Engineer: We begin with the target, a DUF1573 domain-containing protein from a Bacteroidota bacterium, possibly only one domain of it. Its sequence is: MRSVLWWGGLALAWAQGVLQVAPVEHPFGRVRQGTLVKATFTLRNSGTEAVQIQDIKPSCNCSVLSWERRTLLPGDSLKVEATFNTAGKVGRQRKSFAVLSTAQNSPLLFYLVGEVEASTPYGDE
The starting design is a 67-residue minibinder: QEFSEEFLEVARFFRKILLEEREVLREGREPTREERERFEFLFEFYRENLNEEEKEFLRRMIEDILQ

The two are predicted to dock like this:
Amino acid sequence: MRSVLWWGGLALAWAQGVLQVAPVEHPFGRVRQGTLVKATFTLRNSGTEAVQIQDIKPSCNCSVLSWERRTLLPGDSLKVEATFNTAGKVGRQRKSFAVLSTAQNSPLLFYLVGEVEASTPYGDE
Amino acid sequence: QEFSEEFLEVARFFRKILLEEREVLREGREPTREERERFEFLFEFYRENLNEEEKEFLRRMIEDILQ
Repeated sequence: MRSVLWWGGLALAWAQGVLQVAPVEHPFGRVRQGTLVKATFTLRNSGTEAVQIQDIKPSCNCSVLSWERRTLLPGDSLKVEATFNTAGKVGRQRKSFAVLSTAQNSPLLFYLVGEVEASTPYGDE
Repeated sequence: QEFSEEFLEVARFFRKILLEEREVLREGREPTREERERFEFLFEFYRENLNEEEKEFLRRMIEDILQ
């Protein structure tokens, strides 16, 4: 009778969409305040079911994302461009983004990491 | 209050994160790195992207789930 429990659980677990992102963290180094930081991330469906990307949300209004709205079949990849506006930011920055999708591991997070230097003549250095 | 479909979709994912946090608390364990990062995303998004009505909606959800 143990094989009956096996059918239900394992069949559902194996028939799932799973997303991976590369890189998980993109280092942008040190930039002066007001710089637009641009980075490309790759999403890949490493699962066995199609994945619909519903949305990709930045943690703050300081970033904009661009990607093609389509279904990712098993093995498909999708490029995501993130632009982070450093105006009004100073110091260490770690900006997060969430991929909202039909994948089992939604939401999936990825990051821009770096440092923003003040642009004022006498301000923070 | 009338909320956009975009906001309601985001709120659904926030609820999922909050339920995960509640389970961490109920188990009395430390959250994993990934759990902490999802929670940090939620709070930064809450602070940076929402109008006052949307903030109040999510604040009530937080209180309701986490007490």
How does it sit?

Analyst: It is a three-helix protein that lays helices 1 and 2 against strands and loops of the target. From helix 1, Phe13 touches the target's Gln54 and Leu100, Lys16 hydrogen-bonds to the backbone of Ser106, and Ile17 rests on Pro107. From helix 2, Glu37 forms a salt bridge with the target's Arg94 and a hydrogen bond to Tyr111, while Arg38 lies on Pro107 and Leu109. Further along that helix, Phe41 meets Lys57, Pro58, Ser59, Ser96, Phe97, Ala98 and Leu109. Glu44 hydrogen-bonds to Ser59, Phe45 covers Lys57, and Glu48 touches Cys60. Just past the helix, Asn49 hydrogen-bonds to the backbone of Ser59. One blemish is the binder's Arg33, which sits close to the target's Arg94, a like charge.

Engineer: How far can these effects be trusted?

Analyst: Every structure and every outcome here is computed by a prediction model; none has been confirmed by experiment.

Engineer: The first edit is Phe41 to Ala, in helix 2. Is it correct to say that this mutant outperforms the starting design in binding the target?

Analyst: Incorrect; it is predicted to underperform by a large margin, so the starting design remains the best so far. Phe41 touches seven target residues, from Lys57 to Leu109, and with alanine the model no longer settles on a placement for the binder. The likely reason is size: alanine is too small to fill the space a phenylalanine ring occupies.

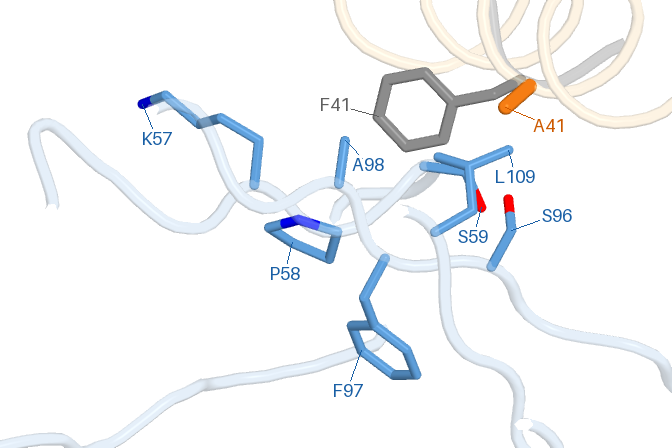
Close-up of Phe41 to Ala, laid onto the earlier design's pose, with the old side chain in gray, the new one in orange and target residues in blue, including Lys57, Phe97 and Leu109. Dashes in these pictures mark polar contacts in a single prediction; a bond that most other predictions lack is treated as absent in the text.

Engineer: Next is Glu44 to Gly, also in helix 2. Can you tell me whether binding gets worse or better?

Analyst: Worse, most likely, and by a lot. The best design so far is unchanged. Glu44 hydrogen-bonds to the target's Ser59 and lies against it. Glycine has no side chain to do either, and the predicted docking becomes uncertain. Glycine also tends to loosen helices, so the loss may come from the missing contact, a less stable helix, or both.

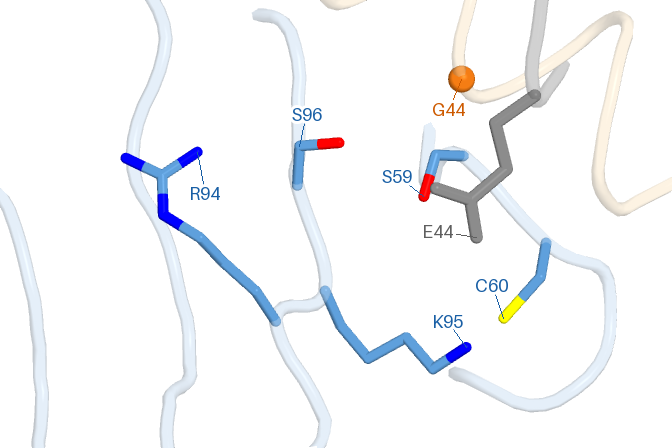
Close-up of Glu44 to Gly, with the target's Ser59, Cys60, Arg94, Lys95 and Ser96.

Engineer: Back to position 41, with Phe41 to Asp. Would that be considered an affinity-maturing change?

Analyst: No, it is predicted to erode affinity severely, and the starting design stays in front. The phenylalanine sits among the target's Pro58, Phe97, Ala98 and Leu109, which are largely greasy neighbours. Aspartate is smaller and negatively charged, so it probably pays a price for being buried there. Again, no dependable binding arrangement emerges.

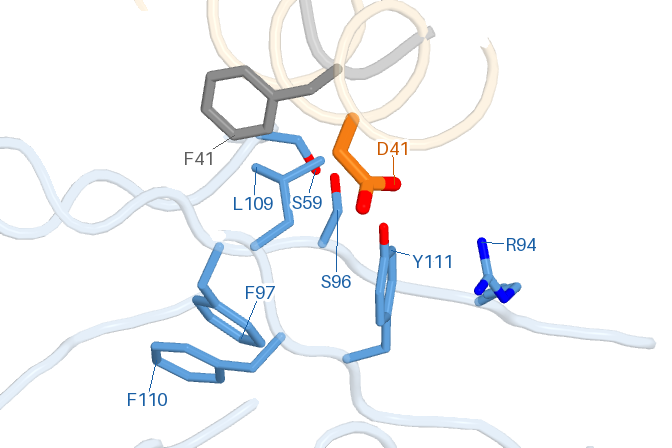
Close-up of Phe41 to Asp, laid onto the earlier design's pose, with target residues including Ser96, Phe97, Leu109 and Tyr111.

Engineer: What about a side chain that stays greasy, Phe41 to Ile? Is that bad news for binding?

Analyst: Yes, the prediction is bad news, and the drop is large. The best design so far does not change. Isoleucine keeps the oily character but lacks the aromatic ring, and the model loses its confidence in how the two proteins meet. This suggests that greasiness alone does not replace phenylalanine against Lys57, Phe97 and the target residues around them.

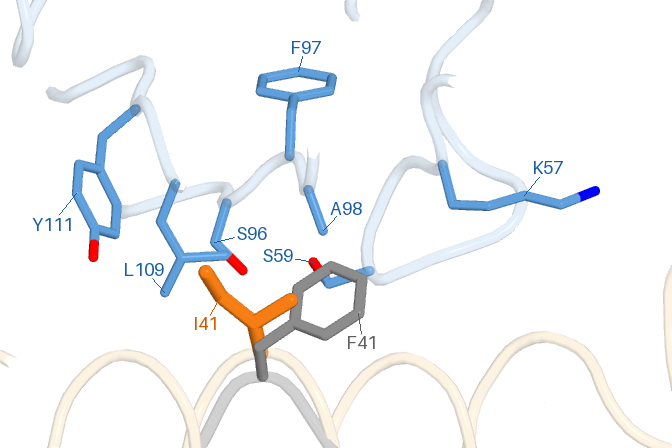
Close-up of Phe41 to Ile, laid onto the earlier design's pose, with target residues including Lys57, Phe97, Ala98 and Leu109.

Engineer: Now Glu48 to Arg, at the far end of helix 2. Is it correct that this mutant outperforms the best design so far?

Analyst: Incorrect; it is expected to do far worse, and the starting design is kept. Glu48 touches the target's Cys60. Arginine is longer and reverses the charge, and no reliable pose comes back. The change of charge is a plausible cause, though a single contact with a cysteine does not show why it should cost so much.

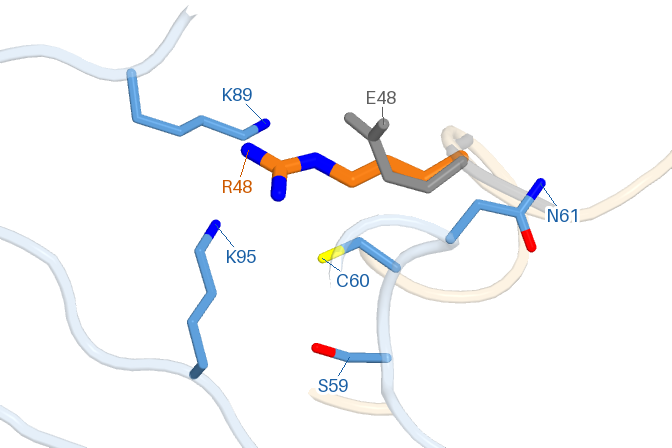
Close-up of Glu48 to Arg, laid onto the earlier design's pose, with the target's Ser59, Cys60, Asn61, Lys89 and Lys95.

Engineer: Moving to helix 1, Glu6 to Val. Does binding get worse or better?

Analyst: Most likely neither; the mutant is predicted to rank about level with the best design so far, which stays as it is. Glu6 has no lasting contact with the target in the starting design. Valine only grazes the target's Asp55 and Lys57, and so slight a touch fits with so little change.

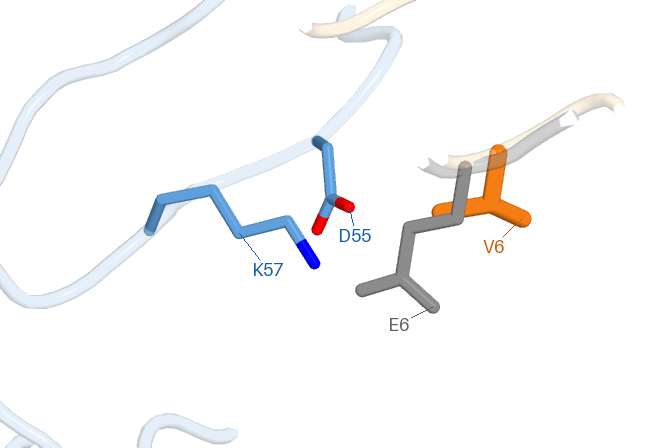
Close-up of Glu6 to Val, with the target's Asp55 and Lys57.

Engineer: Then Glu37 to Arg, in helix 2. Would it count as affinity-maturing?

Analyst: No, affinity is predicted to fall, plainly though not as drastically as with the Phe41 edits. The starting design still leads. Glu37 pairs its negative charge with the target's Arg94 and also hydrogen-bonds to Tyr111. Arginine would set positive against positive, which probably explains why the predicted pose loses its certainty.

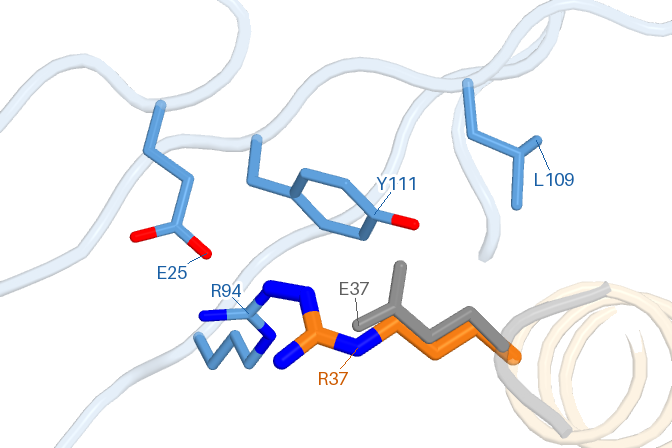
Close-up of Glu37 to Arg, with the target's Glu25, Arg94, Leu109 and Tyr111.

Engineer: Position 41 once more, with Phe41 to His. Is this one bad news for binding?

Analyst: Yes, bad news by prediction, and again a large loss. Nothing is carried forward. Histidine keeps an aromatic ring, but a smaller and more polar one, and the model cannot place the binder with confidence. Polarity is the likely problem beside the target's Phe97, Ala98 and Leu109.

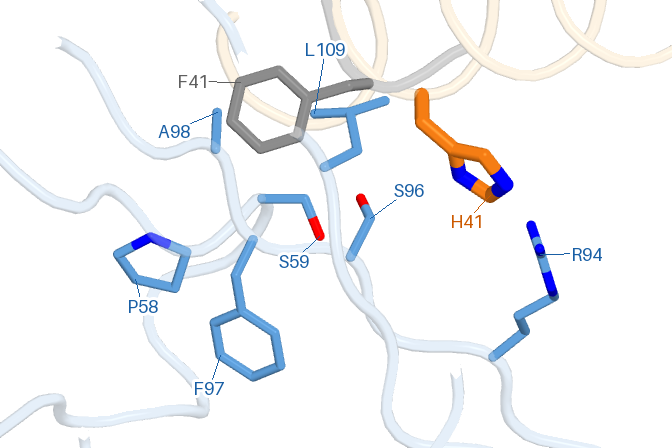
Close-up of Phe41 to His, laid onto the earlier design's pose, with target residues including Pro58, Phe97, Ala98 and Leu109.

Engineer: Glu48 to Lys swaps in the other common positive side chain. Does this mutant outperform the best design so far?

Analyst: Incorrect again, on the model's account: it falls far behind, and the starting design is retained. As with arginine, the acid that touches the target's Cys60 becomes a base, and the docking turns unreliable. Two different positive side chains failing alike makes charge a reasonable suspect.

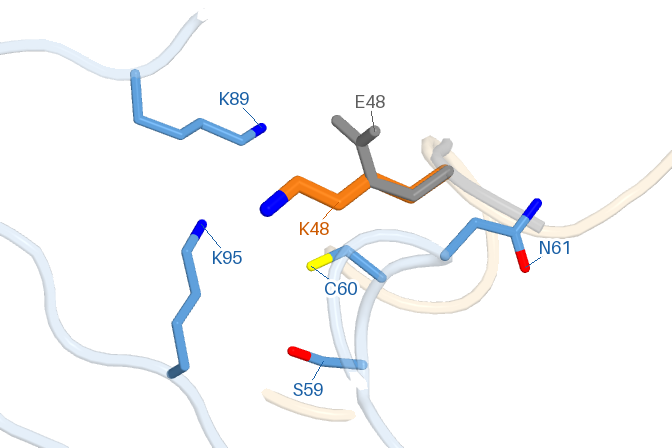
Close-up of Glu48 to Lys, laid onto the earlier design's pose, with the target's Ser59, Cys60, Asn61, Lys89 and Lys95.

Engineer: And with no charge at all, Glu48 to Val? Better or worse?

Analyst: Worse, most likely, but by a smaller step than with lysine or arginine. The best design so far holds its place. Valine is uncharged and shorter, and the model still finds no trustworthy arrangement around Cys60. The pattern hints that losing the negative charge hurts and reversing it hurts more, although valine changes size as well.

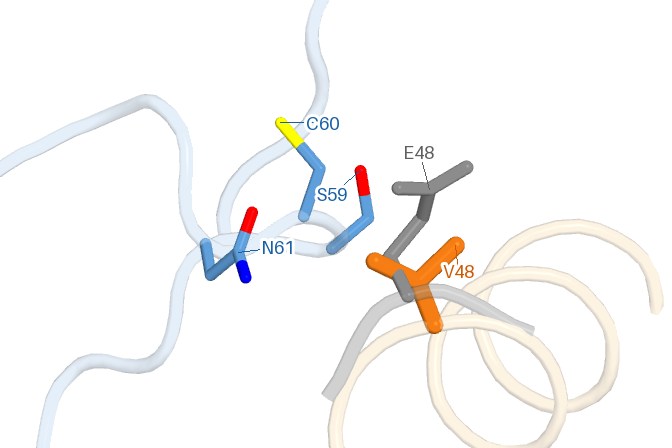
Close-up of Glu48 to Val, with the target's Ser59, Cys60 and Asn61.

Engineer: Phe45 to Ser is next, one turn along helix 2 from Phe41. Would you call it affinity-maturing?

Analyst: No, the prediction is a severe loss of affinity, and the starting design stands. Phe45 lies over the target's Lys57. Serine is small and polar, so it probably cannot give that lysine the same broad cover, and the predicted pose is no longer dependable.

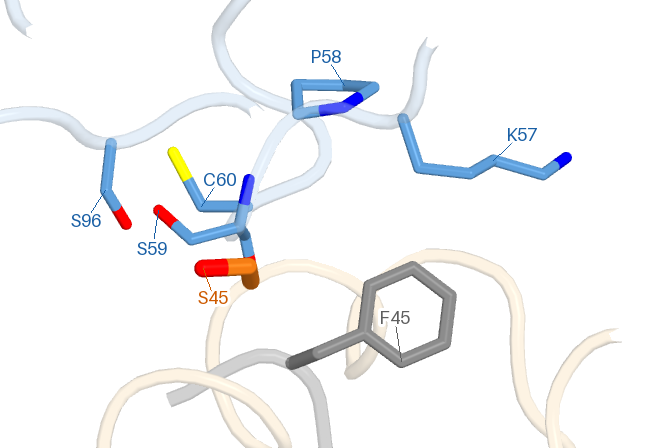
Close-up of Phe45 to Ser, laid onto the earlier design's pose, with target residues including Lys57, Pro58 and Ser59.

Engineer: Helix 3 now, with Met61 to Glu. Is that bad news for the binder?

Analyst: No, it's good news by prediction: a plain improvement, so this mutant becomes the best design so far and Met61 to Glu is carried forward. The contacts do not explain it. Neither the methionine nor the glutamate has a lasting contact with the target, so any benefit is presumably indirect.

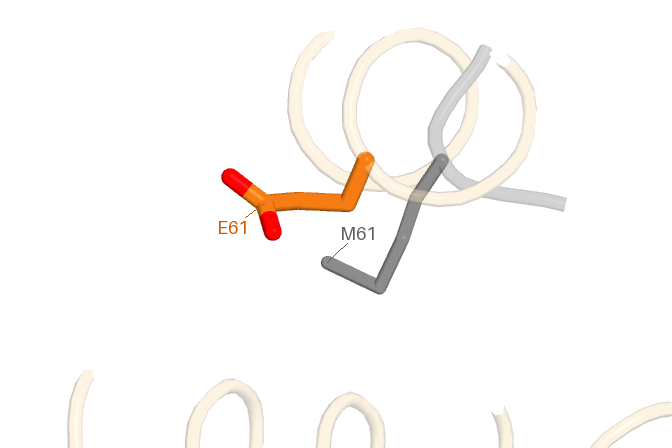
Close-up of Met61 to Glu, where no target residue is close enough to be drawn.

Engineer: With Glu61 in place, take Phe45 to His. Does this mutant outperform the best design so far?

Analyst: Incorrect; it is predicted to trail far behind, and the Glu61 design is kept. Histidine retains a ring, yet the model loses a confident view of how the binder docks. A smaller, more polar ring is probably a poorer cover for the target's Lys57 than phenylalanine, and it may carry a positive charge of its own.

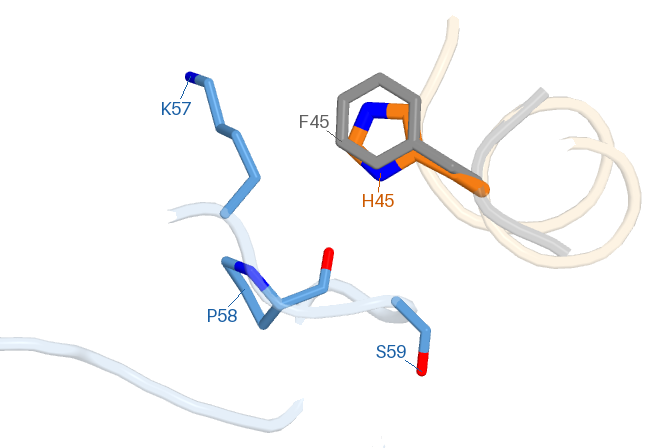
Close-up of Phe45 to His, with the target's Lys57, Pro58 and Ser59.

Engineer: Phe13 to Leu, in helix 1: does binding get worse or better?

Analyst: Worse, most likely, by a plain margin, so the best design so far is unchanged. Phe13 rests on the target's Gln54 and Leu100. Leucine is still greasy but smaller and not aromatic, and the predicted placement becomes unsure. The loss of ring surface is a fair inference.

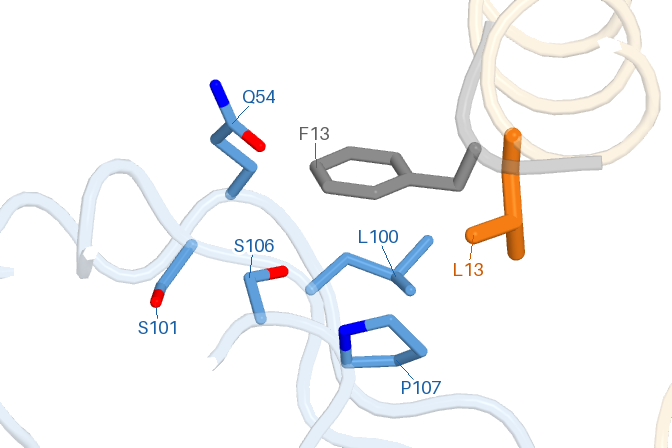
Close-up of Phe13 to Leu, with the target's Gln54, Leu100, Ser101, Ser106 and Pro107.

Engineer: Position 37 again, now Glu37 to Asp. Is this an affinity-maturing change?

Analyst: Yes, it is predicted to mature affinity, with a plain gain. Asp37 joins Glu61 in the best design so far. The shorter acid keeps both the salt bridge with the target's Arg94 and the hydrogen bond to Tyr111, and now also lies against Tyr111. Keeping the negative charge fits the result, and the closer contact with the tyrosine may add to it.

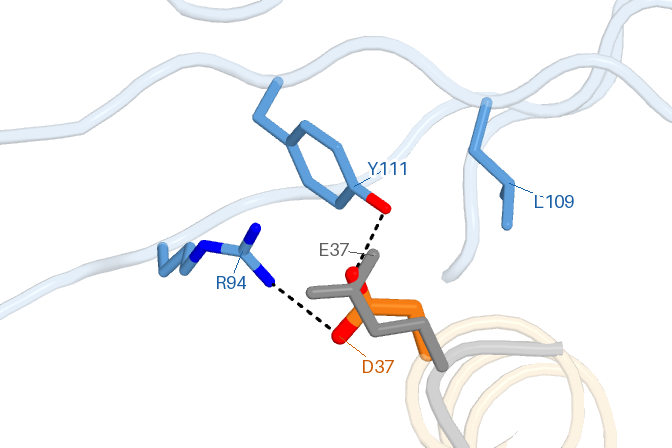
Close-up of Glu37 to Asp, with the target's Arg94, Leu109 and Tyr111.

Engineer: Asn49 to Gln, in the loop after helix 2. Is that bad news for binding?

Analyst: No, the model calls it good news, again a plain gain, and Gln49 is carried forward with Glu61 and Asp37. In the design before this edit, Asn49 hydrogen-bonds to the backbone of the target's Ser59 and Asn61 and touches Cys60. Gln49 bonds instead to the backbone of Pro58 and Cys60, still touching Cys60. The number of bonds does not rise, so the contacts only partly explain the gain; the longer amide may simply suit this loop better.

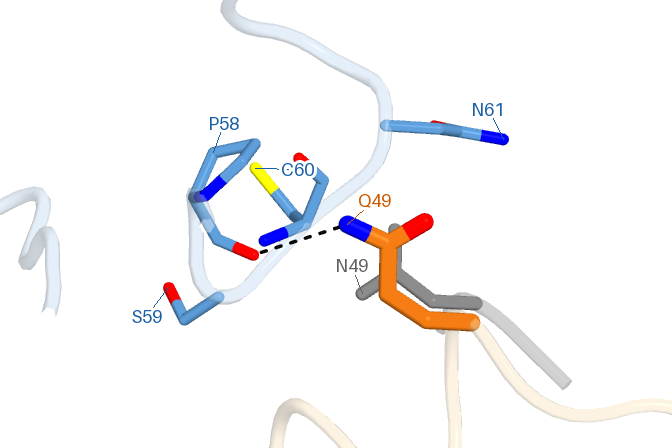
Close-up of Asn49 to Gln, with the target's Pro58, Ser59, Cys60 and Asn61.

Engineer: Glu9 to Ile, in helix 1. Does the mutant outperform the best design so far?

Analyst: Correct, according to the prediction; it is plainly better, and Ile9 joins Glu61, Asp37 and Gln49. Both side chains touch the target's Gln54. Elsewhere, the binder's Phe13 gains a contact with Ser101, while its Arg33 gives up a salt bridge with the target's Glu25. The gain arrives despite that lost bridge, perhaps because a greasy side chain is easier to bury than a charged one.

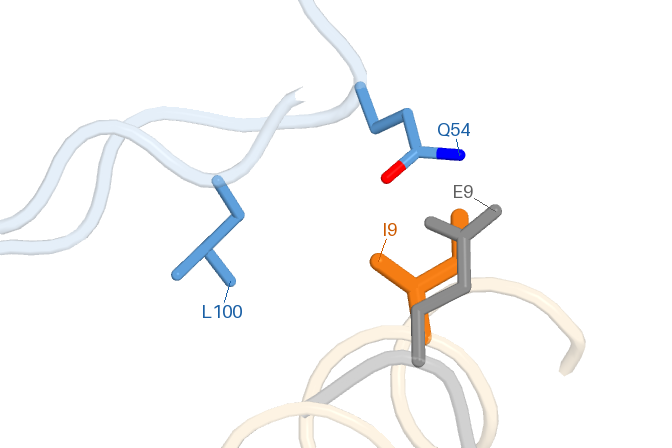
Close-up of Glu9 to Ile, with the target's Gln54 and Leu100.

Engineer: Phe45 to His gets a second look, now with those four edits in place. Better or worse?

Analyst: Worse, most likely, and again by a lot, so the best design so far keeps Phe45. This time the model does give a pose. His45 touches the target's Ser59 rather than Lys57. Phe13 loses Gln54 and Ser101, and Glu44 loses its hydrogen bond to Ser59. Val10 gains Leu100 and Lys16 gains a hydrogen bond to the backbone of Gln104, but these do not make up the difference. The smaller, more polar ring seems to cost the cover over Lys57 in either background.

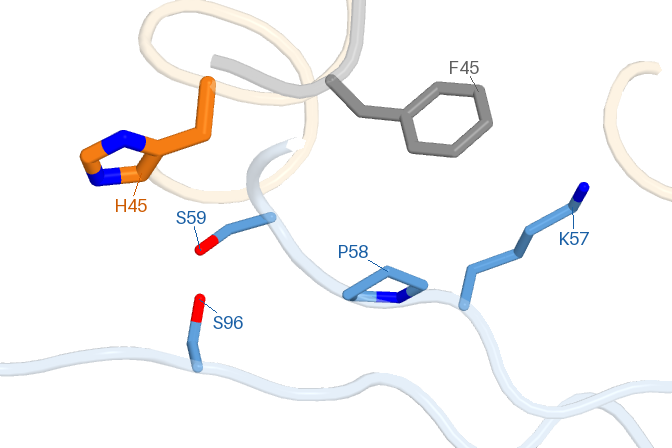
Close-up of Phe45 to His in the later design, with the target's Lys57, Pro58, Ser59 and Ser96.

Engineer: And Arg38 to Leu, in helix 2. Would it be an affinity-maturing change?

Analyst: No, affinity is predicted to stay about flat, and Arg38 is kept. Arginine and leucine both lie on the target's Pro107 and Leu109. Since the contacts survive without the charge, greasy surface is probably what counts here.

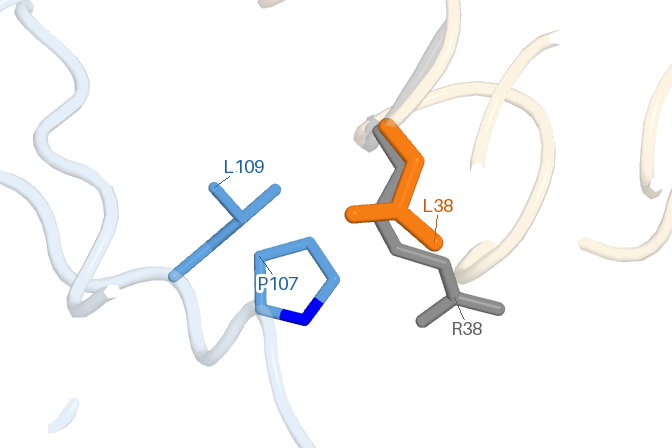
Close-up of Arg38 to Leu, with the target's Pro107 and Leu109.

Engineer: Which design finishes as the best overall?

Analyst: The one carrying Glu9 to Ile, Glu37 to Asp, Asn49 to Gln and Met61 to Glu. It is predicted to be far better than the starting design, with a confidently modelled interface. Its sequence is: QEFSEEFLIVARFFRKILLEEREVLREGREPTREERDRFEFLFEFYREQLNEEEKEFLRREIEDILQ

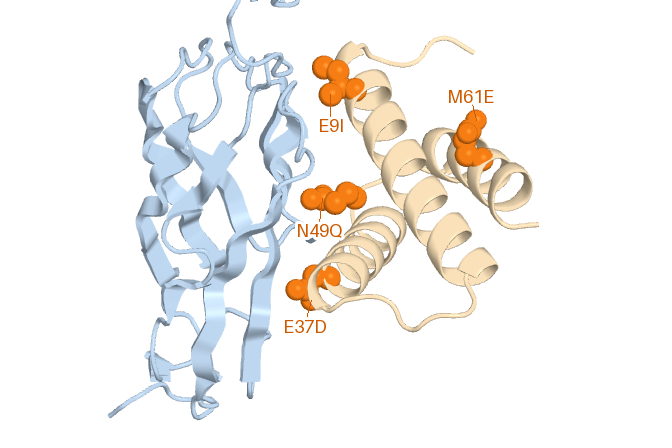
The whole final complex, with the target in pale blue, the binder in pale orange and the side chains that differ from the start as orange spheres.

Engineer: So what does this target want from a binder?

Analyst: The predictions favor aromatic side chains at the centre. Position 41 wants phenylalanine against the target's Lys57, Phe97, Ala98 and Leu109; alanine, aspartate, isoleucine and histidine all cost heavily. Position 45 wants phenylalanine over Lys57, since serine fails and histidine fails twice. Position 13 also favors phenylalanine over leucine, beside Gln54 and Leu100.

Around that centre, acids matter. Position 37 needs a negative charge facing Arg94, with aspartate preferred to glutamate and arginine to be avoided. Position 48 favors glutamate near Cys60; valine is worse and a positive charge worse still. Position 44 favors glutamate, which reaches Ser59, though glycine is the only alternative tried and may also disturb the helix.

At position 49, a glutamine that hydrogen-bonds to the backbone of Pro58 and Cys60 is preferred to asparagine. At position 9, isoleucine beside Gln54 is preferred to glutamate. Position 38 accepts arginine or leucine, as long as it covers Pro107 and Leu109. Position 6 appears tolerant, but valine was compared only in the starting design; in the final one, Glu6 forms a salt bridge with Lys57, so that tolerance may not carry over. Glutamate at position 61 helps for reasons the contacts do not show.

In short, the predictions favor keeping the phenylalanines, holding acids opposite Arg94 and near Ser59 and Cys60, and avoiding small or polar replacements at the aromatic centre and positive charges at positions 37 and 48.